The target is a DUF5655 domain-containing protein from Rhodococcus, or possibly one domain of it. The site is a largely helical surface, bordered by loops, that mixes nonpolar and charged side chains.

Target sequence: MEPSDMMAAVTSSTRDRTGRTLEEWVEAVRTSGVDPLDQNEVRKWLKAEHGVPQNSQWAIAFETAKQSGWVEPTVEQYIDQQYRGPKAALRPIFDAARRLIEELGTDVRVEGRGTYTPFVRARQFAAIAAATKARVDLGLRFVEAPGSELLVPAKAPGQSTHKIGLTSTEDVNDEVGSLIAIAYLQNGR

Starting design, a 93-residue minibinder: GEDLSDAELQAFIRFLYSIFEDATAEEQQYYMMYIMFIISAMSKRDRRRLLRLLKALIESTDNESLQRFLQQIEDIAENPDEDEDFFAFLDSQ

The two are predicted to dock like this:
């Protein structure tokens, strides 16, 4: 059973399991004084005030949040979260690498993920992660890897076959750009 | 019944990280249903083992989104549903 099928089963059984429909619970939460976007507090309220089972708490809290303005984080929001606090100093390295990747063509799509940023054509060809407080890893996907001392075999970030460690913006140089272009060309179809 | 091996517990941790890394935020919420089902089948001993690992992982990361994700799973493991009718319902789907 897929996770979305489980959520659908929980939501469809809400009335039978809790005594109220999903819509009735959303309204109850909205009139409770709890912030409907604070899913943790909504779940606590459902349990404490109404004894709602945990699975139904999760379904109700998420639906309430969606109806109250929750949206999927943007790509920029995912990136901002990765480069906060101790990793904020790495952001210029990320920006420099991103610029080299995106210059390769208008067909490059950027996606948002929790710990890395994938760059996609027919498939992912590059990915950037804040690997440590001091290093950005640029992952590249090769069908046939070029010879370069910069490339270390790797299975992360994302769907990479190799990675390059970057510790300053000066490391984001012409050789790195050439390696990115090879990965870009190998993943167009 | 049976206790999880160290390898099985490590595989579950890797599964959690793969969800965080590869799933969108909406998809992660769907995976929480699946995670609840898995945790509900664990013994109290295995849930305590999982909680110790989650606490250590939460304390070791500086990624606030990962911390929030792991804390949600920690909350599930601390307060598991014991609703056998719900689990029977899921198995019938």
């Amino acid at each position: 059973m897929e996770p979305s099928d489980m959520m659908a089963a929980v939501t469809s059984s809400t009335r039978d399991r809790t005594g109220r429909t999903l819509e009735e619970w959303v309204e109850a939460v909205r009139t409770s004084g709890v912030d409907p976007l604070d899913q943790n507090e909504v779940r606590k309220w459902l349990k404490a005030e109404h004894g709602v089972p945990q699975n139904s708490q999760w379904a109700i809290a998420f639906e309430t949040a969606k109806q109250s303005g929750w949206v999927e984080p943007t790509v920029e929001q995912y990136i901002d979260q990765q480069y906060r606090g101790p990793k904020a100093a790495l952001r210029p390295i990320f920006d420099a690498a991103r610029r080299l990747i995106e210059e390769l063509g208008t067909d490059v799509r950027v996606e948002g993920r929790g710990t890395y940023t994938p760059f996609v054509r027919a498939r992912q060809f590059a990915a950037i992660a804040a690997a440590t407080k001091a290093r950005v890893d640029l992952g590249l996907r090769f069908v046939e890897a070029p010879g370069s001392e910069l490339l270390v075999p790797a299975k992360a970030p994302g769907q990479s076959t190799h990675k390059i460690g970057l510790t300053s913006t000066e490391d984001v140089n012409d050789e790195v750009g050439s390696l990115i272009a090879i990965a870009y060309l190998q993943n167009g179809r | 019944g049976e206790d999880l091996s160290d390898a099985e517990l490590q595989a579950f941790i890797r599964f959690l990280y793969s969800i965080f890394e590869d799933a969108t935020a909406e998809e992660q919420q769907y995976y929480m249903m699946y995670i609840m089902f898995i945790i509900s089948a664990m013994s109290k001993r295995d849930r305590r083992r999982l909680l110790r690992l989650l606490k250590a992982l939460i304390e070791s990361t500086d990624n606030e989104s990962l911390q929030r994700f792991l804390q949600q799973i920690e909350d599930i493991a601390e307060n598991p549903d014991e609703d056998e009718d719900f689990f029977a319902f899921l198995d019938s789907q």

All structures and outcomes here are computed, and none is measured in a laboratory. Each variant is compared with the parent sequence, the best design up to that point. Residues belong to the binder unless marked as the target's.

## Variant 1

Problem: What happens with F20Y in helix 1 and D75E in helix 4?

Solution: The pair is predicted to strengthen binding and is carried forward. F20 lies against target G114 and T115, whereas Y20 has no lasting contact, and neighboring E21 gains a hydrogen bond to target T115. Position 75 only grazes target Q54 either way. The new bond may help, but other contacts disappear, so the gain is not fully explained.

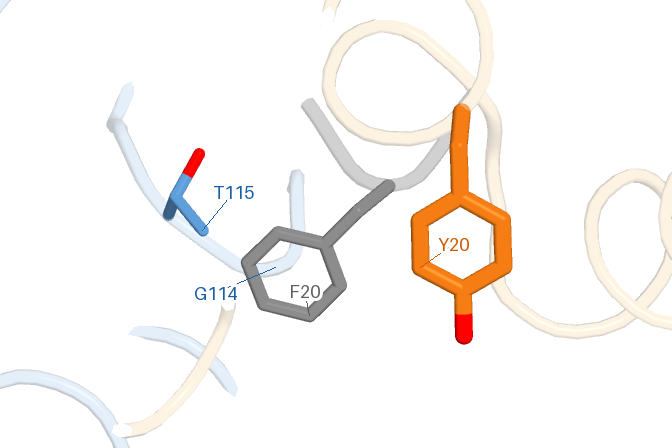
F20Y beside target G114 and T115, with the old side chain gray, the new one orange and target residues blue. The close-ups each come from a single predicted structure, whose polar contacts are dashed; the discussion ignores those that don't recur across predictions.

## Variant 2

Problem: How does the design respond to E21R in helix 1 with E26Q and Q29E in helix 2?

Solution: These swaps are predicted to weaken binding greatly, and the parent sequence stays. In the parent, E21 hydrogen-bonds to target T115, while E26 and Q29 rest against target F62. The variant cannot be placed reliably on the target. Reversing the charge at 21 or putting a charge beside an aromatic ring at 29 could be responsible.

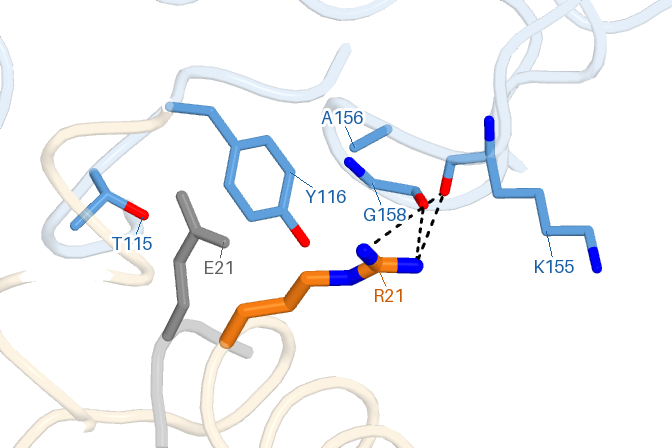
E21R with target T115, Y116, K155, A156 and G158.

## Variant 3

Problem: What follows from Q29V and Y30E in helix 2, plus F89A in helix 5?

Solution: Stronger binding is predicted, making this the parent sequence. V29 keeps the contact with target F62, and its nonpolar side chain plausibly suits that ring better than an amide. E30 retains target P3 and M7 and adds target S4. F89 only brushes target A9, so alanine gives up little. No single swap can take the credit.

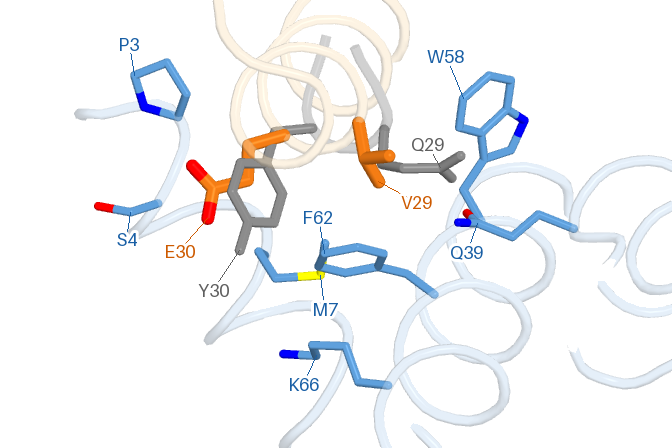
Y30E and Q29V near target P3, S4, M7 and F62.

## Variant 4

Problem: What is the effect of D22Y in helix 1 and A25L in helix 2?

Solution: The combination is predicted to weaken binding and is dropped. Y22 trades aspartate's hydrogen bond to target Y116 for one to target Q159. L25 touches more of the target, adding P73, but loses the backbone hydrogen bond that A25 makes to target Y78. The added bulk may not repay the loss of these polar links.

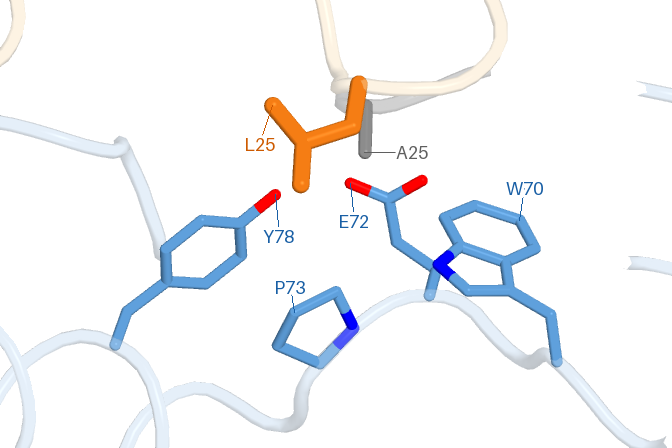
A25L among target W70, E72, P73 and Y78.

## Variant 5

Problem: How do M32W in helix 2 and D62L in a loop fare?

Solution: Predicted binding is about the same, so the parent sequence stands. Tryptophan lies against target W58 just as methionine does. L62 gives up aspartate's contact with target T132 and its salt bridge to target R135, which suggests that these are dispensable.

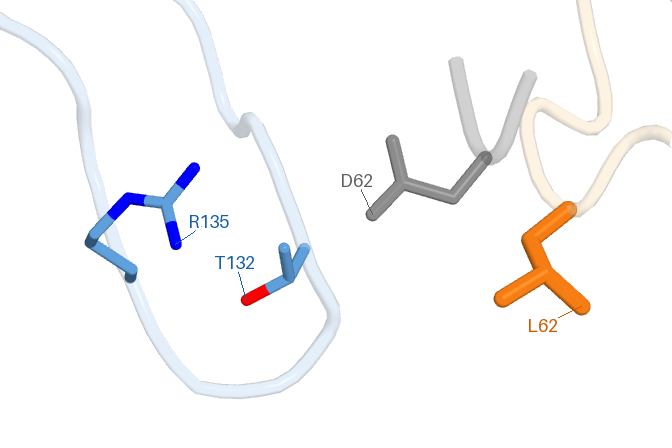
D62L with target T132 and R135.

## Variant 6

Problem: What comes of E30T and Y31W in helix 2, together with I76F in helix 4?

Solution: The swaps make little difference to predicted binding and are not kept. T30 holds on to target P3 and M7 but loses target S4. W31 still meets target P3, and F76 still meets target Q54. The larger rings find no new partners, which may be why they add nothing.

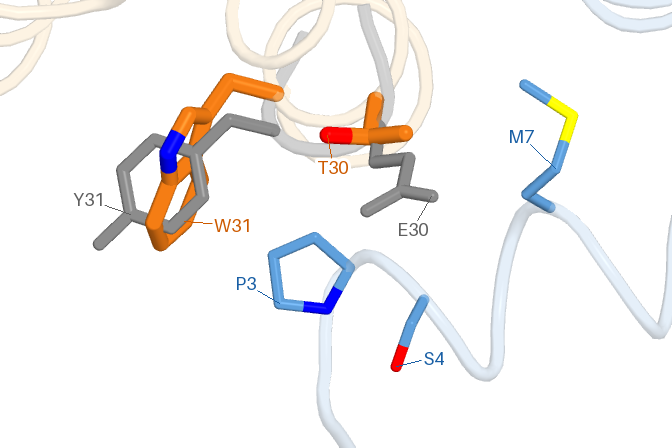
E30T and Y31W beside target P3, S4 and M7.

## Variant 7

Problem: What about the loop swap A23Q with E64W and S65H in helix 4?

Solution: The parent sequence remains, as binding is predicted to be essentially unchanged. Position 23 stays at the fringe of target R113, and H65 takes over serine's contact with target T115. W64 loses glutamate's salt bridge to target K87 and a backbone hydrogen bond with target A131. This edge of the interface appears to contribute little.

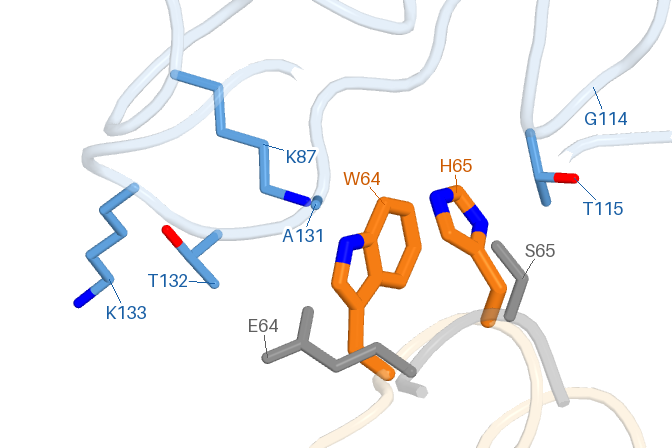
E64W and S65H near target K87, T115 and A131.

## Variant 8

Problem: What do E30F and M36W, both in helix 2, do?

Solution: They are predicted to weaken binding, and neither is kept. F30 exchanges target S4 for target F62. M36 lies along target Q54, N55 and W58, but W36 retains only target N55. A flexible methionine may follow this surface better than a rigid double ring, though F30 could share the blame.

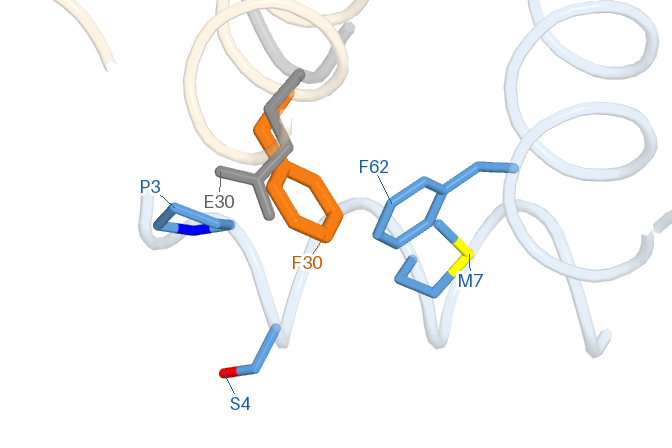
E30F with target P3, S4, M7 and F62.

## Variant 9

Problem: How does helix 2 take E26N, Y31L and M32Y?

Solution: Weaker binding is predicted, so the parent sequence holds. N26 replaces a like-charge approach to target E72 with a hydrogen bond, and Y32 keeps the contact with target W58. L31, however, scarcely reaches target P3. Losing an aromatic ring against that proline may matter, but the contacts do not clearly explain the decline.

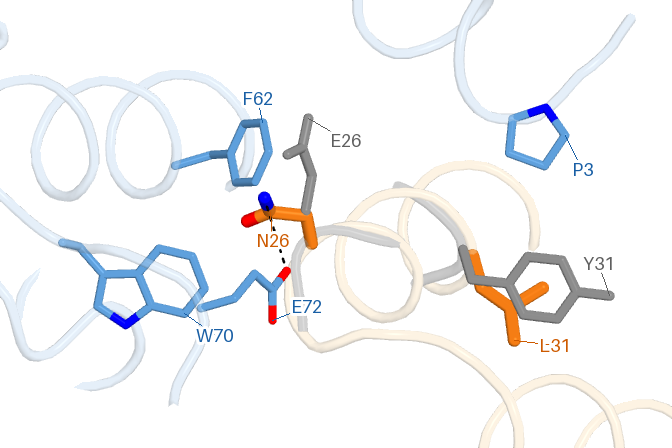
E26N and Y31L with target P3, F62, W70 and E72.

## Variant 10

Problem: What results from M33F and Y34L in helix 2, with R68N in helix 4?

Solution: This set is predicted to strengthen binding and becomes the parent sequence. F33 occupies methionine's place among target M7, V10, W58 and A59, where a ring may fill the nonpolar pocket more fully. L34 gives up target M1, including a hydrogen bond, keeps target P3 and gains target M6. N68 removes a positive charge near target K87. Any of these could contribute.

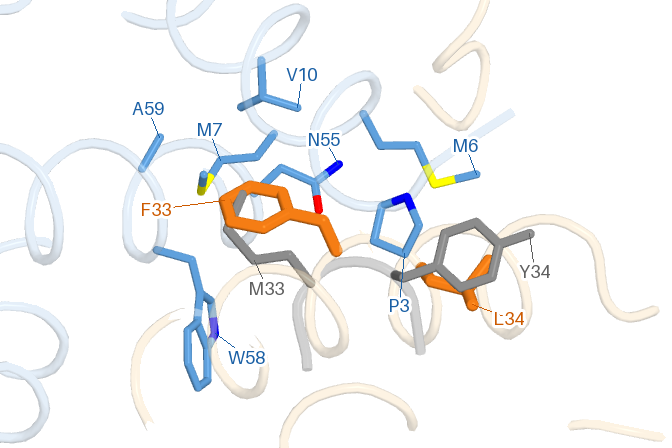
M33F and Y34L among target P3, M6, M7, V10, W58 and A59.

## Variant 11

Problem: What changes with E26Q in helix 2 and A88D in helix 5?

Solution: Predicted binding hardly moves, and the parent sequence is retained. Q26 keeps the contact with target F62 and the backbone hydrogen bond to target E72 while removing the like-charge pairing, so that repulsion seems minor. Position 88 stays clear of the target. E26Q alone is therefore unlikely to explain variant 2.

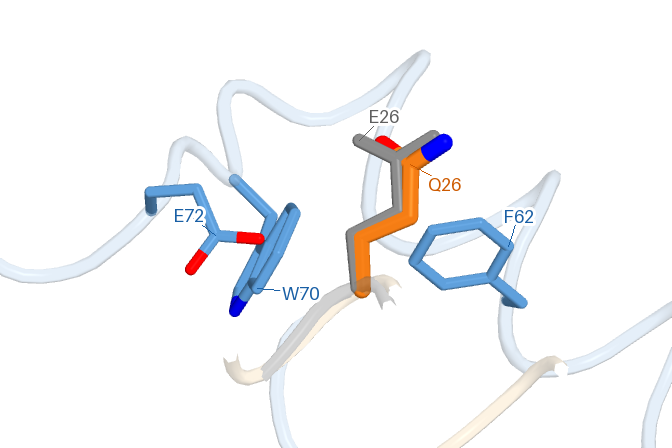
E26Q beside target F62, W70 and E72.

## Variant 12

Problem: Where do A25P and Y31H in helix 2 lead?

Solution: The pair is predicted to weaken binding sharply and is discarded. H31 still meets target P3. P25 stays against target W70, but alanine's backbone hydrogen bonds to target E72 and Y78 vanish, as does that from E26 to target E72. Proline has no backbone NH to donate and may also shift its neighbor, making it the likelier cause.

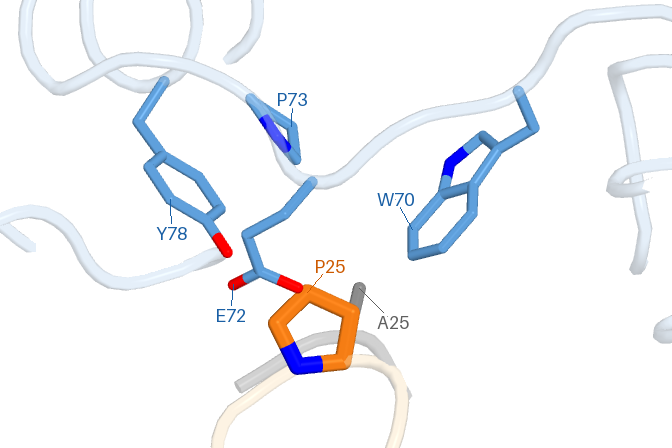
A25P among target W70, E72, P73 and Y78.

## Variant 13

Problem: What is the outcome of F33D in helix 2 and E64K in helix 4?

Solution: A large loss of binding strength is predicted, and the parent sequence stays. No dependable bound arrangement emerges. E64 has no persistent contact in the parent, whereas F33 sits in the target's nonpolar pocket. The probable cause is D33, since burying a charge there means shedding water with no compensating partner.

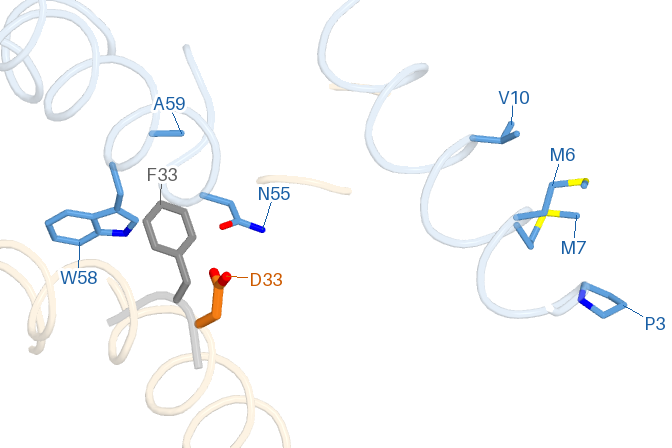
F33D with target M6, M7, V10, W58 and A59.

## Variant 14

Problem: How do Q71K and Q72N in helix 4 work with the loop swap N79D?

Solution: Binding is predicted to stay roughly level, and the swaps are left behind. Position 71 remains off the interface, and N72 touches target W58 as glutamine does. D79 turns a glancing contact into a salt bridge with target K47. Water competes for exposed charges, which may explain the lack of benefit.

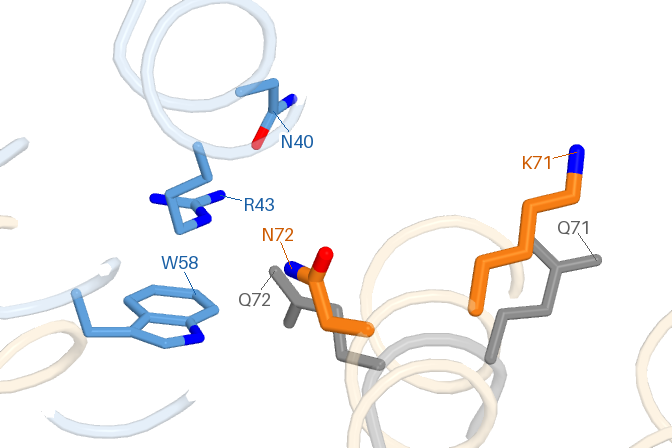
Q72N and Q71K with target N40, R43 and W58.

## Variant 15

Problem: What happens when helix 2 carries V29F, E30Y and F33M?

Solution: The variant is predicted to weaken binding and is set aside. F29 spreads beyond target F62 to target M7, W58 and A59, while M33 loses target M7 and A59 and picks up target M6. Y30 loses target S4. The ring at 29 may be competing for space that F33 fills better, although the reversions at 30 and 33 could account for the loss themselves.

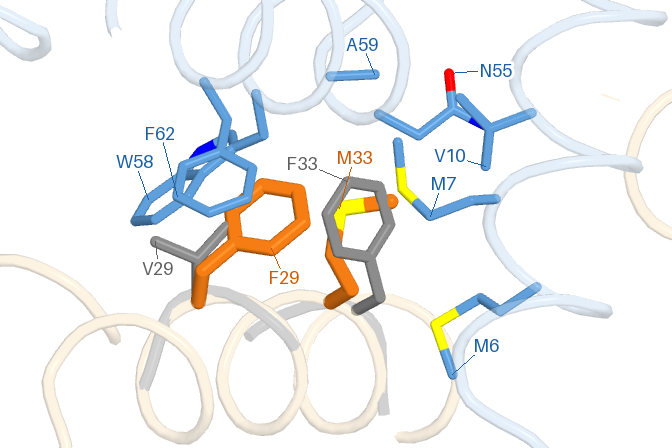
F33M and V29F among target M7, V10, W58, A59 and F62.

## Variant 16

Problem: What does E26Q in helix 2 do alongside E64P and Q72N in helix 4?

Solution: No appreciable change in binding is predicted, so the parent sequence continues. Q26 again preserves the contacts with target F62 and E72, and P64 stays away from the target. N72 keeps target W58 and adds a hydrogen bond to target R43, another peripheral polar link with no evident payoff.

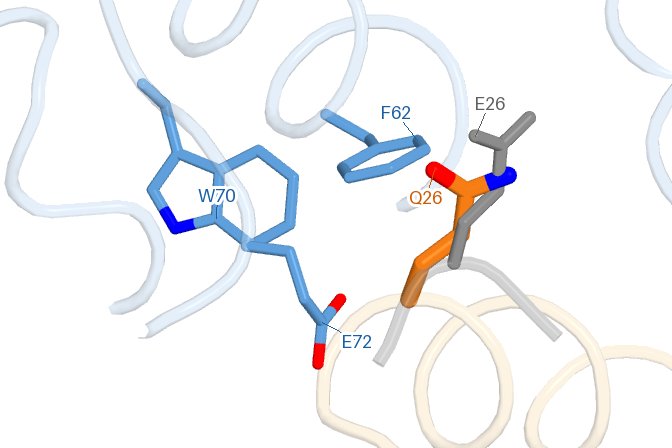
E26Q near target F62, W70 and E72.

## Variant 17

Problem: How does the design fare with D22Y in helix 1 and D81Y in a loop?

Solution: These swaps are predicted to weaken binding severely and are rejected. Y22 again exchanges the hydrogen bond to target Y116 for one to target Q159. Y81 loses aspartate's bond to the backbone of target Q54, instead lying against target R17 and N55 and hydrogen-bonding to the latter. Both Y22 variants decline, which suggests that aspartate suits 22, though Y81 may deepen this loss.

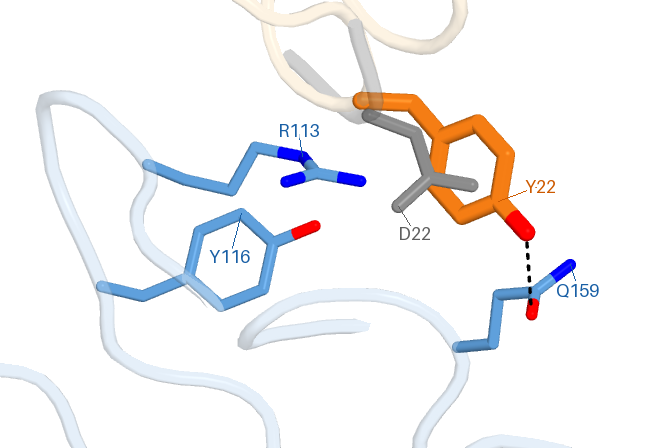
D22Y with target R113, Y116 and Q159.

## Variant 18

Problem: What follows from E26Q and F33G in helix 2, plus F87L in helix 5?

Solution: Much weaker binding is predicted, and the parent sequence is unchanged. Q26 keeps its usual contacts, and position 87 is off the interface before and after. G33 only skims target M6 and M7, vacating the pocket that phenylalanine fills. Because E26Q is tolerated elsewhere, the empty pocket and glycine's poor helix propensity are the likely causes.

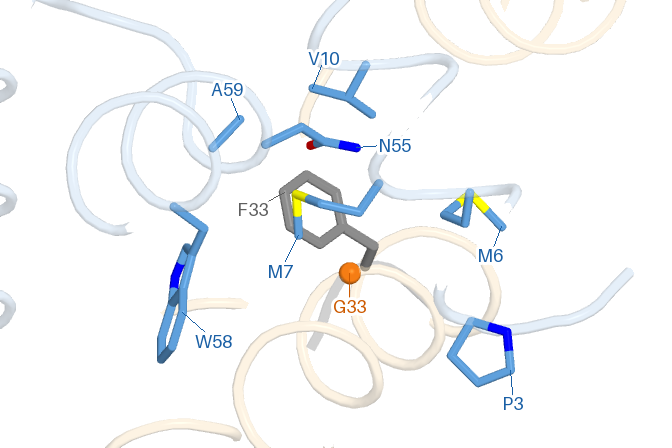
F33G with target M6, M7, V10, W58 and A59.

## The overall best design

Variant 10 is the best design, carrying F20Y, D75E, Q29V, Y30E, F89A, M33F, Y34L and R68N. It is predicted to bind far more strongly than the starting design, and its interface is modelled with confidence.

Final sequence: GEDLSDAELQAFIRFLYSIYEDATAEEQVEYMFLIMFIISAMSKRDRRRLLRLLKALIESTDNESLQNFLQQIEEIAENPDEDEDFFAALDSQ

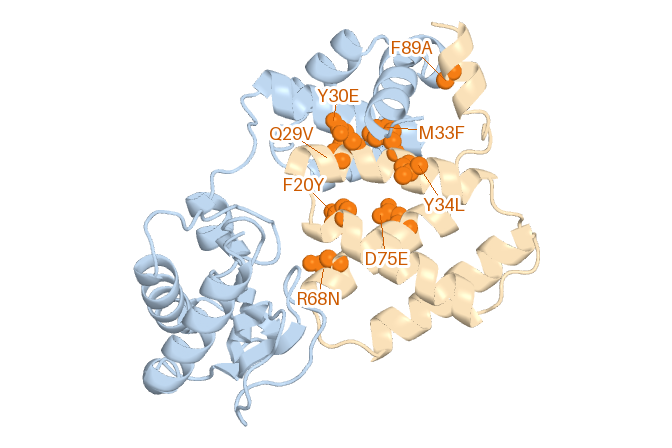
The whole final complex, with the target pale blue, the binder pale orange and side chains that differ from the start as orange spheres.

## What this target wants

The predictions favor a nonpolar face on helix 2, centered on a large hydrophobic side chain at 33, with phenylalanine in the best design, against target M7, V10, W58 and A59. Around it, they favor compact V29 against target F62, flexible M36 along target Q54, N55 and W58, and L34 against target P3 and M6. An aromatic residue at 31 appears to suit target P3, while glutamate or threonine serves at 30.

Beside this core, the predictions favor specific hydrogen bonds: E21 to target T115, D22 to target Y116, D81 to the backbone of target Q54, and the backbone of small A25 to target E72 and Y78. Peripheral salt bridges from 62, 64 and 79 seem optional.

They disfavor aspartate or glycine at 33, proline or leucine at 25, tyrosine at 22 or 81, and large rings at 29, 30 or 36. Arginine at 21 and glutamate at 29 are also suspect. Since every variant combines swaps, these preferences for individual positions remain inferences.